Biochemist: How does an antibody grip a helical surface crowded with lysines and arginines, with acidic and hydrophobic side chains scattered among them? That is the problem posed by small ribosomal subunit protein bS20 from Puia dinghuensis.

The target sequence is MANHKATKKDVRQAEKRRDRNRYYGKTTRNAIRDLRAIKEQKEAGEKMPEVASMIDKLAKKGVIHKNKAANLKSKLARKVNSLAAAK

The starting antibody Fv is VH: QVQLVQSGAEVKKPGSSVKVSCKASGGHYGVDRFGWVRQAPGQGLEWVGSVSFILGLANYARKFQGRVTITADKSSNIAYMELTSLRFEDTAVYYCARIESTYDEDDDDYVHDYIDVWGQGTTVTVSS VL: QSALTQPPSASGSPGQSVTISCTGTYNDVGYFGGVSWYQQHAGKVPKLMIFEYKKRASGVPDRFSGSKSGNTASLTVSGLQAEDEADYYCSSYDSSSHTIVFGGGTKLTVL

The two are predicted to dock like this:
Amino acid sequence: MANHKATKKDVRQAEKRRDRNRYYGKTTRNAIRDLRAIKEQKEAGEKMPEVASMIDKLAKKGVIHKNKAANLKSKLARKVNSLAAAK
Amino acid sequence: QVQLVQSGAEVKKPGSSVKVSCKASGGHYGVDRFGWVRQAPGQGLEWVGSVSFILGLANYARKFQGRVTITADKSSNIAYMELTSLRFEDTAVYYCARIESTYDEDDDDYVHDYIDVWGQGTTVTVSS
Amino acid sequence: QSALTQPPSASGSPGQSVTISCTGTYNDVGYFGGVSWYQQHAGKVPKLMIFEYKKRASGVPDRFSGSKSGNTASLTVSGLQAEDEADYYCSSYDSSSHTIVFGGGTKLTVL
């Protein structure tokens, strides 16, 4: 008894959800790229929480697994800390 | 479908400053990164710099470092380029650009930035 | 320092093929392979033709093709038409400085 209108709405919502998730995935990867490009530790440390939040949001939406999110954040934290060591 | 619409032509004296704007419209999602390219009369394309709407970071070509400021207003989807201490050789058409990037899963990094959408250009003339 | 070298001009008769070269360093062309090509008609804004050295942008006819060999990228225009007369710029991307580098441009004349 699924009606035609309800089925079309479900398809449109799934497409919007896939498009939004692809966009946020791309935007998060760009944020990671930008964070990696910062050369000063203070500036990188100030931006790290925002990037970490974007990564966590991807995991919450199911775009990436929570283990990948934890690994990405750990690698980025080590990168940011390495900038202080390079002084 | 994304369109980049730039502010109008400017005539400036040497030593002054110019600020050009670029508004993105027509897309479902915002622009993540804007760039600026200039072209002097009869000359080729020259990279000026870019700004990310994500972290608000700008990168400038070495030639312009210290004279250019590129900023972004994410809420209005507008990018700006300000060039100071203008010289006669700064006379050019200044193009706004949407920067797209390709991602290499093997290198886990973006390997190529390119321009997929250009603004109509803003003519800046530096004349005494 | 790194510059992309293009011939200043190229020409061909209608129906022929013309190849425009873009030579850089290993990091500009060979290793990354991220060359793009832009077409600019006189008095007009540039238009993306090729990215990732060989991929055509949306709406670009398949008579435009890109390739690379060593440190040289090439744009080939086959079946040359009068409207192909334009300036063509190659570019590459320097990921360490996050800058785009352009070649000097090639004026293509259709005889």

Structural biologist: All structures and outcomes here are computed, not measured. H: and L: mark the binder's heavy and light chains, each numbered sequentially; unprefixed residues are the target's.

Biochemist: In CDR-H3, H:Y110 hydrogen-bonds to the K26 backbone and touches R29, N30 and R33, while L:H98 in CDR-L3 touches A37. Do H:Y110G and L:H98R improve affinity?

Structural biologist: No, predicted affinity is about equal, so we keep the starting design. Glycine loses those contacts and arginine only grazes A37. H:Y103 picks up I32 and R33, perhaps compensating.

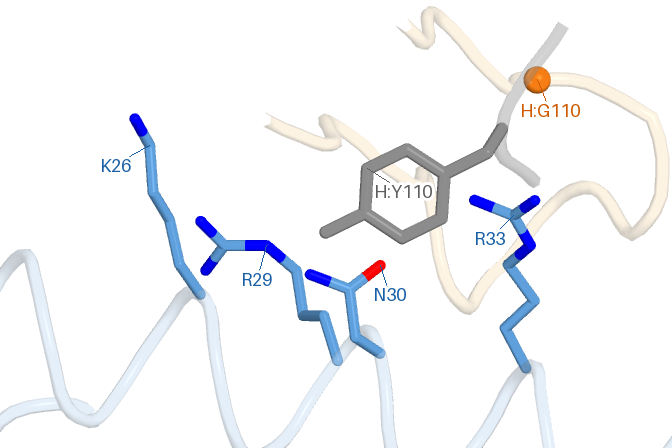
H:Y110G beside K26, R29, N30 and R33, with the old side chain gray, the new orange and target residues blue. These views use one predicted model apiece and draw its polar contacts as dashes; some don't hold up in repeat predictions, and the text doesn't count them.

Biochemist: In CDR-H2, H:I54 lies against T27, A31 and M54, and H:L57 against D34 and I38. Which way does affinity move with H:I54L and H:L57I?

Structural biologist: Downward, in the prediction. H:I57 keeps both partners, but H:L54 retains only M54. Isoleucine's branching may fit that patch better.

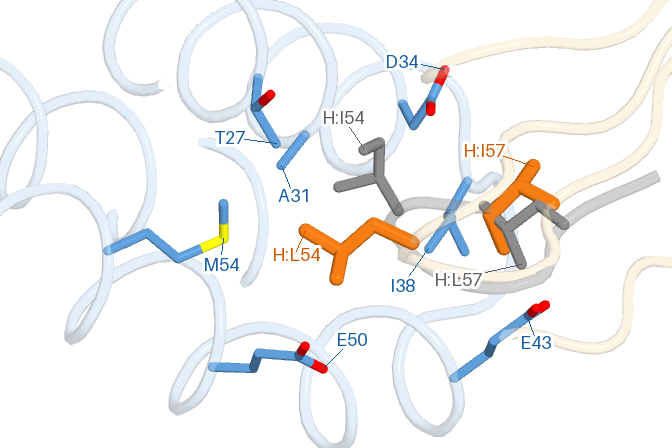
H:I54L and H:L57I near T27, A31, D34, I38 and M54.

Biochemist: H:D113 forms a salt bridge with R33, a residue H:Y110 also touches. Does a mutant with H:Y110L and H:D113L outperform the working design?

Structural biologist: No, it is predicted to underperform badly, with no reliable binding orientation. Since an earlier mutant tolerates losing the tyrosine, I suspect the missing salt bridge.

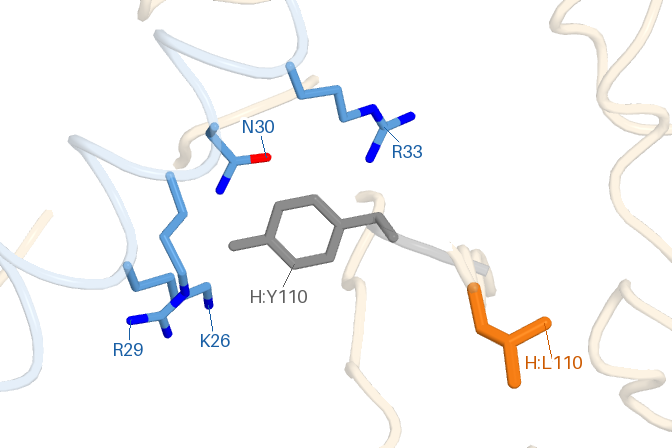
H:Y110L laid onto the earlier design's pose, with K26, R29, N30 and R33.

Biochemist: H:S52 hydrogen-bonds to D34, and H:Y103 rests against R29. Should we expect improvement from H:S52R and H:Y103E?

Structural biologist: No, expect a steep decline, and no trustworthy model of the complex. The charges look complementary, but arginine may not fit serine's space, and glutamate gives up the aromatic surface.

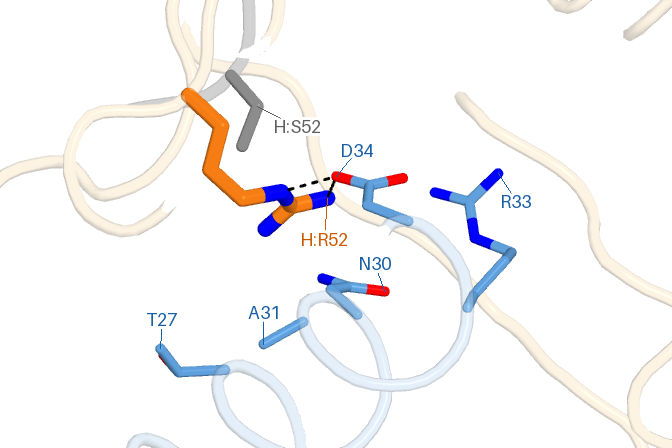
H:S52R near N30, R33 and D34.

Biochemist: In CDR-H1, H:D32 hydrogen-bonds to Y23 and T27; H:H112 has no persistent contact. Do H:D32R and H:H112D give better affinity?

Structural biologist: Yes, predicted affinity is better, and this becomes the working design. H:R32 lies along Y23, K26 and T27, so its length may offset the like charge of K26. H:D112 makes no lasting contact but could suit the basic surface from a distance. Either might be responsible.

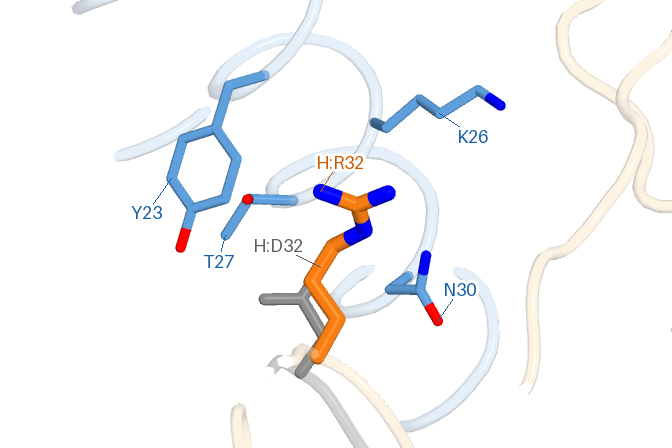
H:D32R with Y23, K26, T27 and N30.

Biochemist: In this design, neither H:Y110 nor L:H98 holds the target steadily. Where does affinity go with H:Y110D and L:H98R?

Structural biologist: Upward, as modelled, and both carry forward. L:R98 reaches A37 and H:Y103 gains N30. H:D110 has no stable partner, though its charge may help. The arginine brought no gain alongside H:Y110G, but the background differs too, so credit remains uncertain.

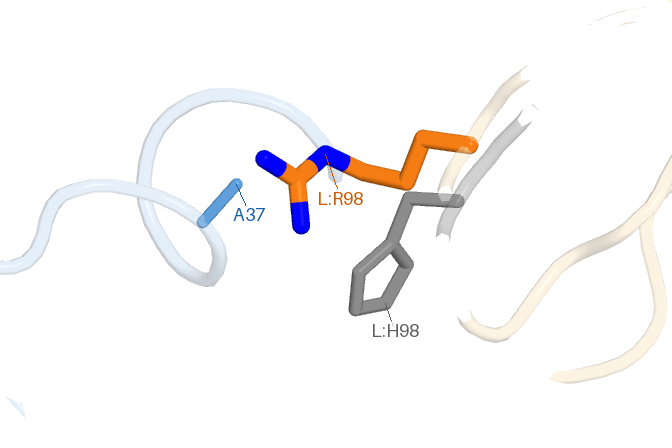
L:H98R beside A37.

Biochemist: H:L55 touches D34, L35 and V51, plus K47, which its backbone hydrogen-bonds. H:L57 touches D34 and I38. Does the H:L55Y, H:L57F mutant outperform the working design?

Structural biologist: No, it underperforms in the prediction. H:F57 keeps its partners and H:Y55 gains a hydrogen bond to E50, but it loses L35, while H:I54 loses T27 and M54. The rings may be too bulky for the loop to seat well.

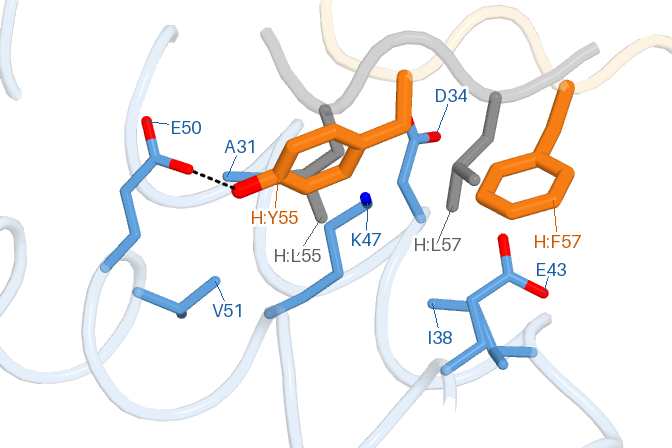
H:L55Y and H:L57F near A31, D34, I38, K47, E50 and V51.

Biochemist: H:F53 has no regular contact, unlike H:L57 on D34 and I38. Should H:F53M with H:L57T improve the binder?

Structural biologist: Yes, improvement is expected, and both join the working design. H:M53 stays off the target and H:T57 touches only I38. In CDR-H3, H:S101 gains a hydrogen bond to N30 and H:Y103 one to the R29 backbone. The binder may settle differently, but the local contacts don't explain the gain.

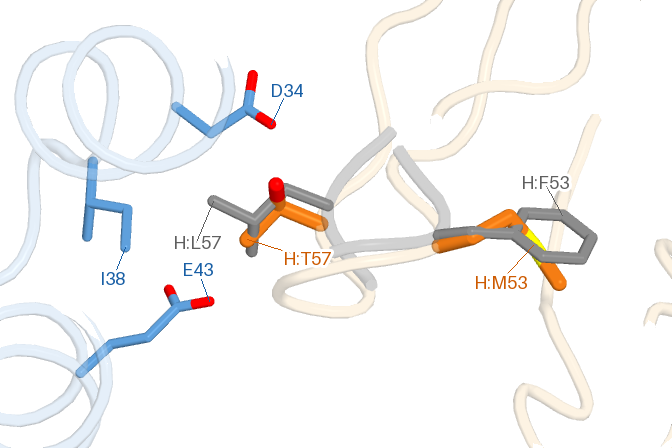
H:L57T and H:F53M with D34, I38 and E43.

Biochemist: The H:G30 backbone hydrogen-bonds to Y23, and H:R32 spans Y23, K26 and T27. Do H:G30P and H:R32Y raise affinity?

Structural biologist: No, computed affinity is poorer. Proline merely brushes Y23, and tyrosine keeps only K26 and T27. Loosening the hold on Y23 may be the cost.

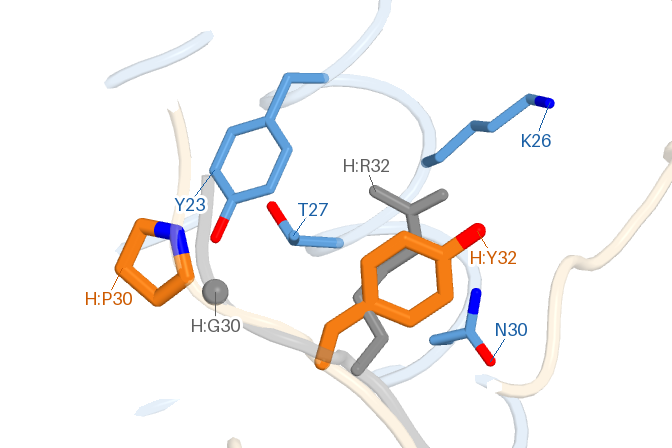
H:R32Y and H:G30P with Y23, K26, T27 and N30.

Biochemist: H:D108 makes a salt bridge with R29, and H:D113 with R33. Which way does affinity move with H:D108T and H:D113S?

Structural biologist: Sharply downward, by prediction. Threonine just skims R36, serine has no firm contact, and the bridge from H:E100 to K26 also goes. H:D112 takes over R33, apparently not enough to replace the lost charge pairs.

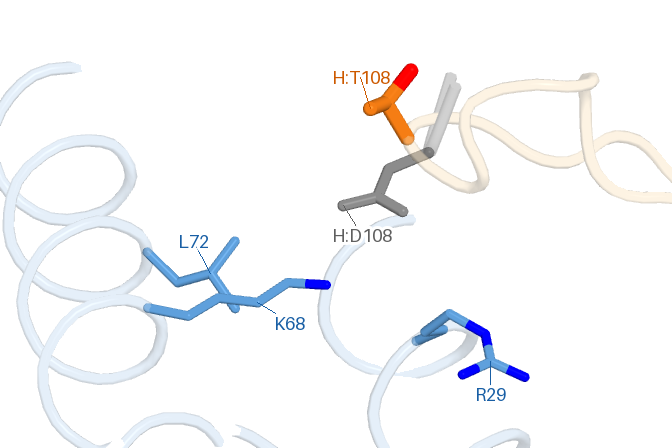
H:D108T with R29, K68 and L72.

Biochemist: H:S101 hydrogen-bonds to K26 and N30, while H:R32 covers Y23, K26 and T27. Does the H:R32H, H:S101A mutant outperform the working design?

Structural biologist: No, it is predicted to underperform. Histidine trades Y23 for a hydrogen bond to N30, and alanine loses both of serine's bonds, hardly touching even R33. Either loss could matter.

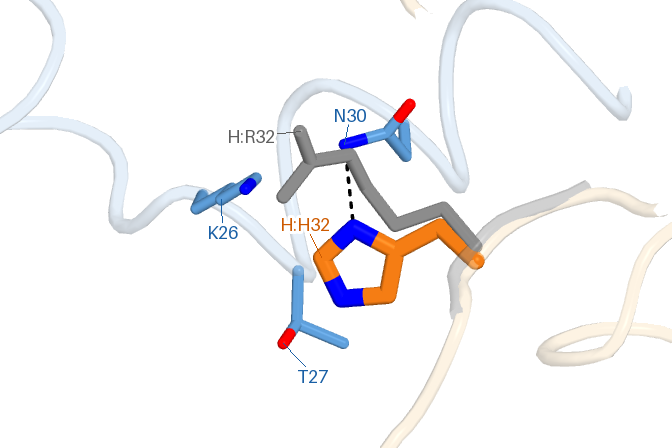
H:R32H with K26, T27 and N30, the old binder laid onto the new pose.

Biochemist: H:Y29 sits against Y23, and H:L55 against D34, L35 and V51. Should we expect a gain from H:Y29D and H:L55V?

Structural biologist: No, expect a large decline. Aspartate leaves the target, and H:G30 and H:R32 lose Y23 too. Valine touches A31, D34, I38 and K47 but misses L35 and V51. Both substitutions probably sacrifice hydrophobic contact.

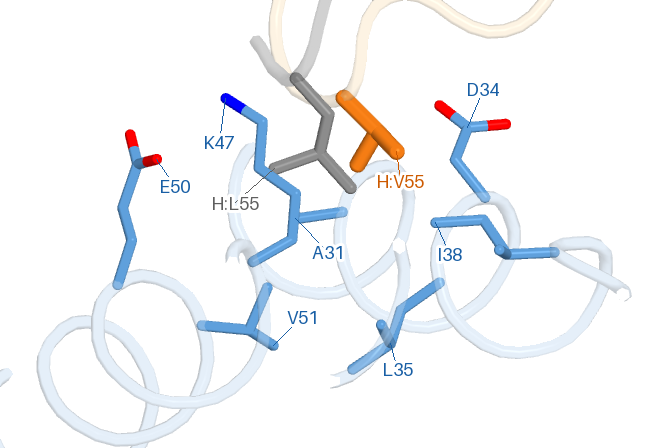
H:L55V near A31, D34, L35, I38, K47 and V51.

Biochemist: H:Y29 and H:R32 share Y23, with the arginine also on K26 and T27. Do H:Y29P and H:R32T improve affinity?

Structural biologist: No, predicted affinity is far poorer. Proline still touches Y23, but threonine only hydrogen-bonds to N30, and H:G30 loses its bond to Y23. The smaller residues probably cover too little of the helix.

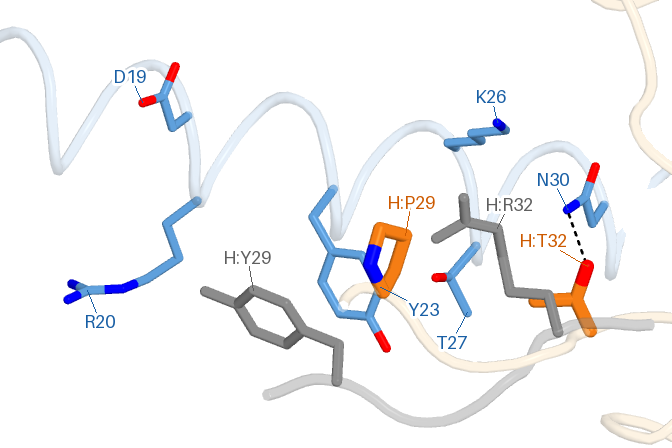
H:R32T and H:Y29P near Y23, K26, T27 and N30.

Biochemist: H:Y29 meets Y23 through its side chain, H:G30 through its backbone. Where does affinity go with H:Y29F and H:G30P?

Structural biologist: It stays put in the prediction, so neither is adopted. Phenylalanine touches D19, R20 and Y23, and proline keeps the backbone bond. The hydroxyl seems dispensable, and the tolerated proline hints that H:R32Y caused the earlier decline.

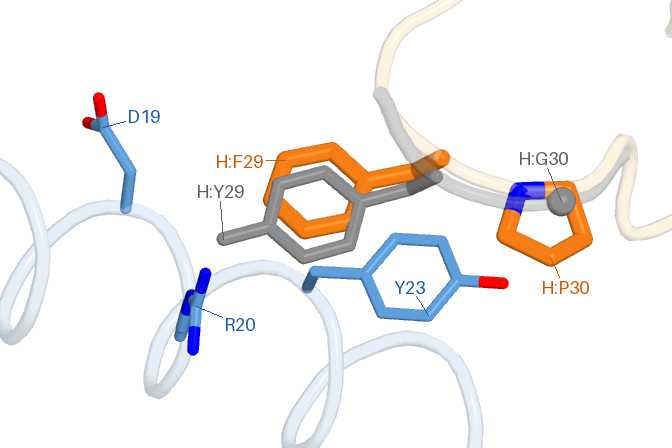
H:Y29F and H:G30P with D19, R20 and Y23.

Biochemist: H:S52 hydrogen-bonds to D34, and L:R98 touches A37. Does the H:S52K, L:R98N mutant outperform the working design?

Structural biologist: No, it is predicted to fall far short, without a credible docked arrangement. Both mutants with a long cation at H:52 behave this way, suggesting crowding or repulsion from R33, though each carries a second substitution.

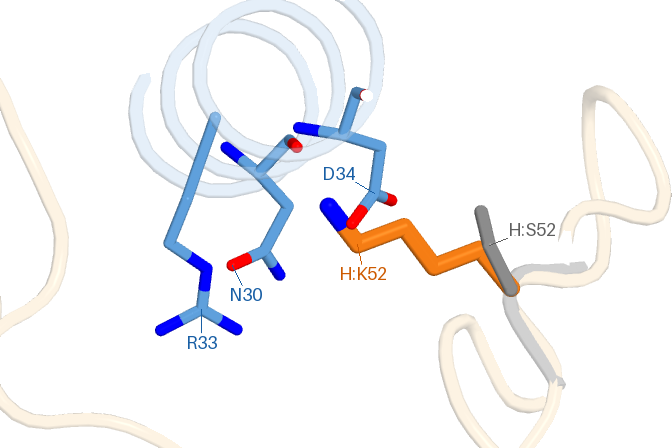
H:S52K laid onto the earlier design's pose, with N30, R33 and D34.

Biochemist: H:R33 pairs with D34 but sits near the target's own R33. H:Y103 touches K26, R29 and N30, hydrogen-bonding to the latter two. Should H:R33Y and H:Y103W improve the binder?

Structural biologist: No, expect no meaningful change, so the working design stands. H:Y33 removes the like-charge pairing and hydrogen-bonds to N30, R33 and D34, while H:W103 keeps only R29. Gains and losses may cancel.

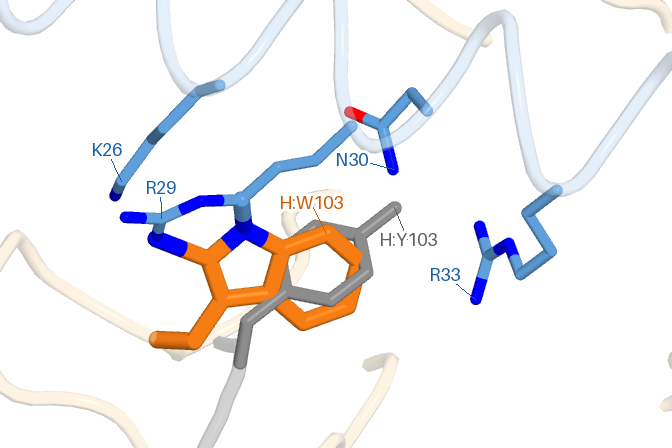
H:Y103W with K26, R29, N30 and R33.

Biochemist: Which design is best overall?

Structural biologist: The one carrying H:D32R, H:F53M, H:L57T, H:Y110D, H:H112D and L:H98R. It is predicted to bind far better than the start, with moderate confidence in the modelled interface.

Its sequence is VH: QVQLVQSGAEVKKPGSSVKVSCKASGGHYGVRRFGWVRQAPGQGLEWVGSVSMILGTANYARKFQGRVTITADKSSNIAYMELTSLRFEDTAVYYCARIESTYDEDDDDDVDDYIDVWGQGTTVTVSS VL: QSALTQPPSASGSPGQSVTISCTGTYNDVGYFGGVSWYQQHAGKVPKLMIFEYKKRASGVPDRFSGSKSGNTASLTVSGLQAEDEADYYCSSYDSSSRTIVFGGGTKLTVL

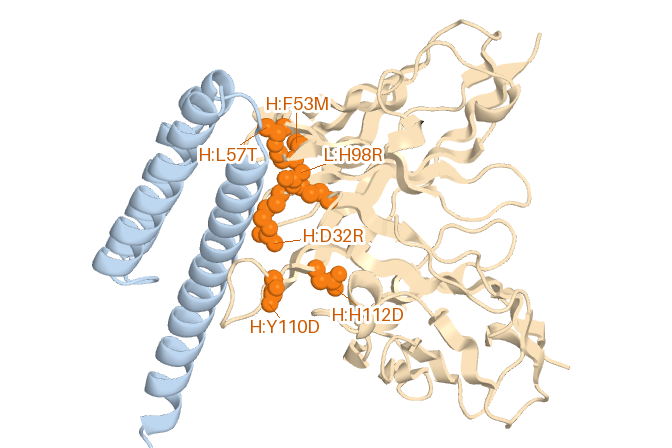
The whole final complex, target pale blue and binder pale orange, with side chains that differ from the start as orange spheres.

Biochemist: So what does this target want from a binder?

Structural biologist: The predictions favor an acidic CDR-H3, with H:E100, H:D108, H:D109 and H:D113 meeting K26, R29, R36 and R33 respectively, and H:S101 and H:Y103 hydrogen-bonding around N30. In CDR-H1 they favor an aromatic ring at H:29 against Y23 and a long arginine at H:32. In CDR-H2 they favor a small serine at H:52 facing D34, isoleucine at H:54 and leucine at H:55 for the hydrophobic patch, and threonine at H:57 beside I38.

They argue against stripping the acids that pair with R29 and R33, placing long cations at H:52, shortening H:32, or crowding H:55 and H:57 with rings. Because the substitutions come in pairs, each single-position preference remains an inference.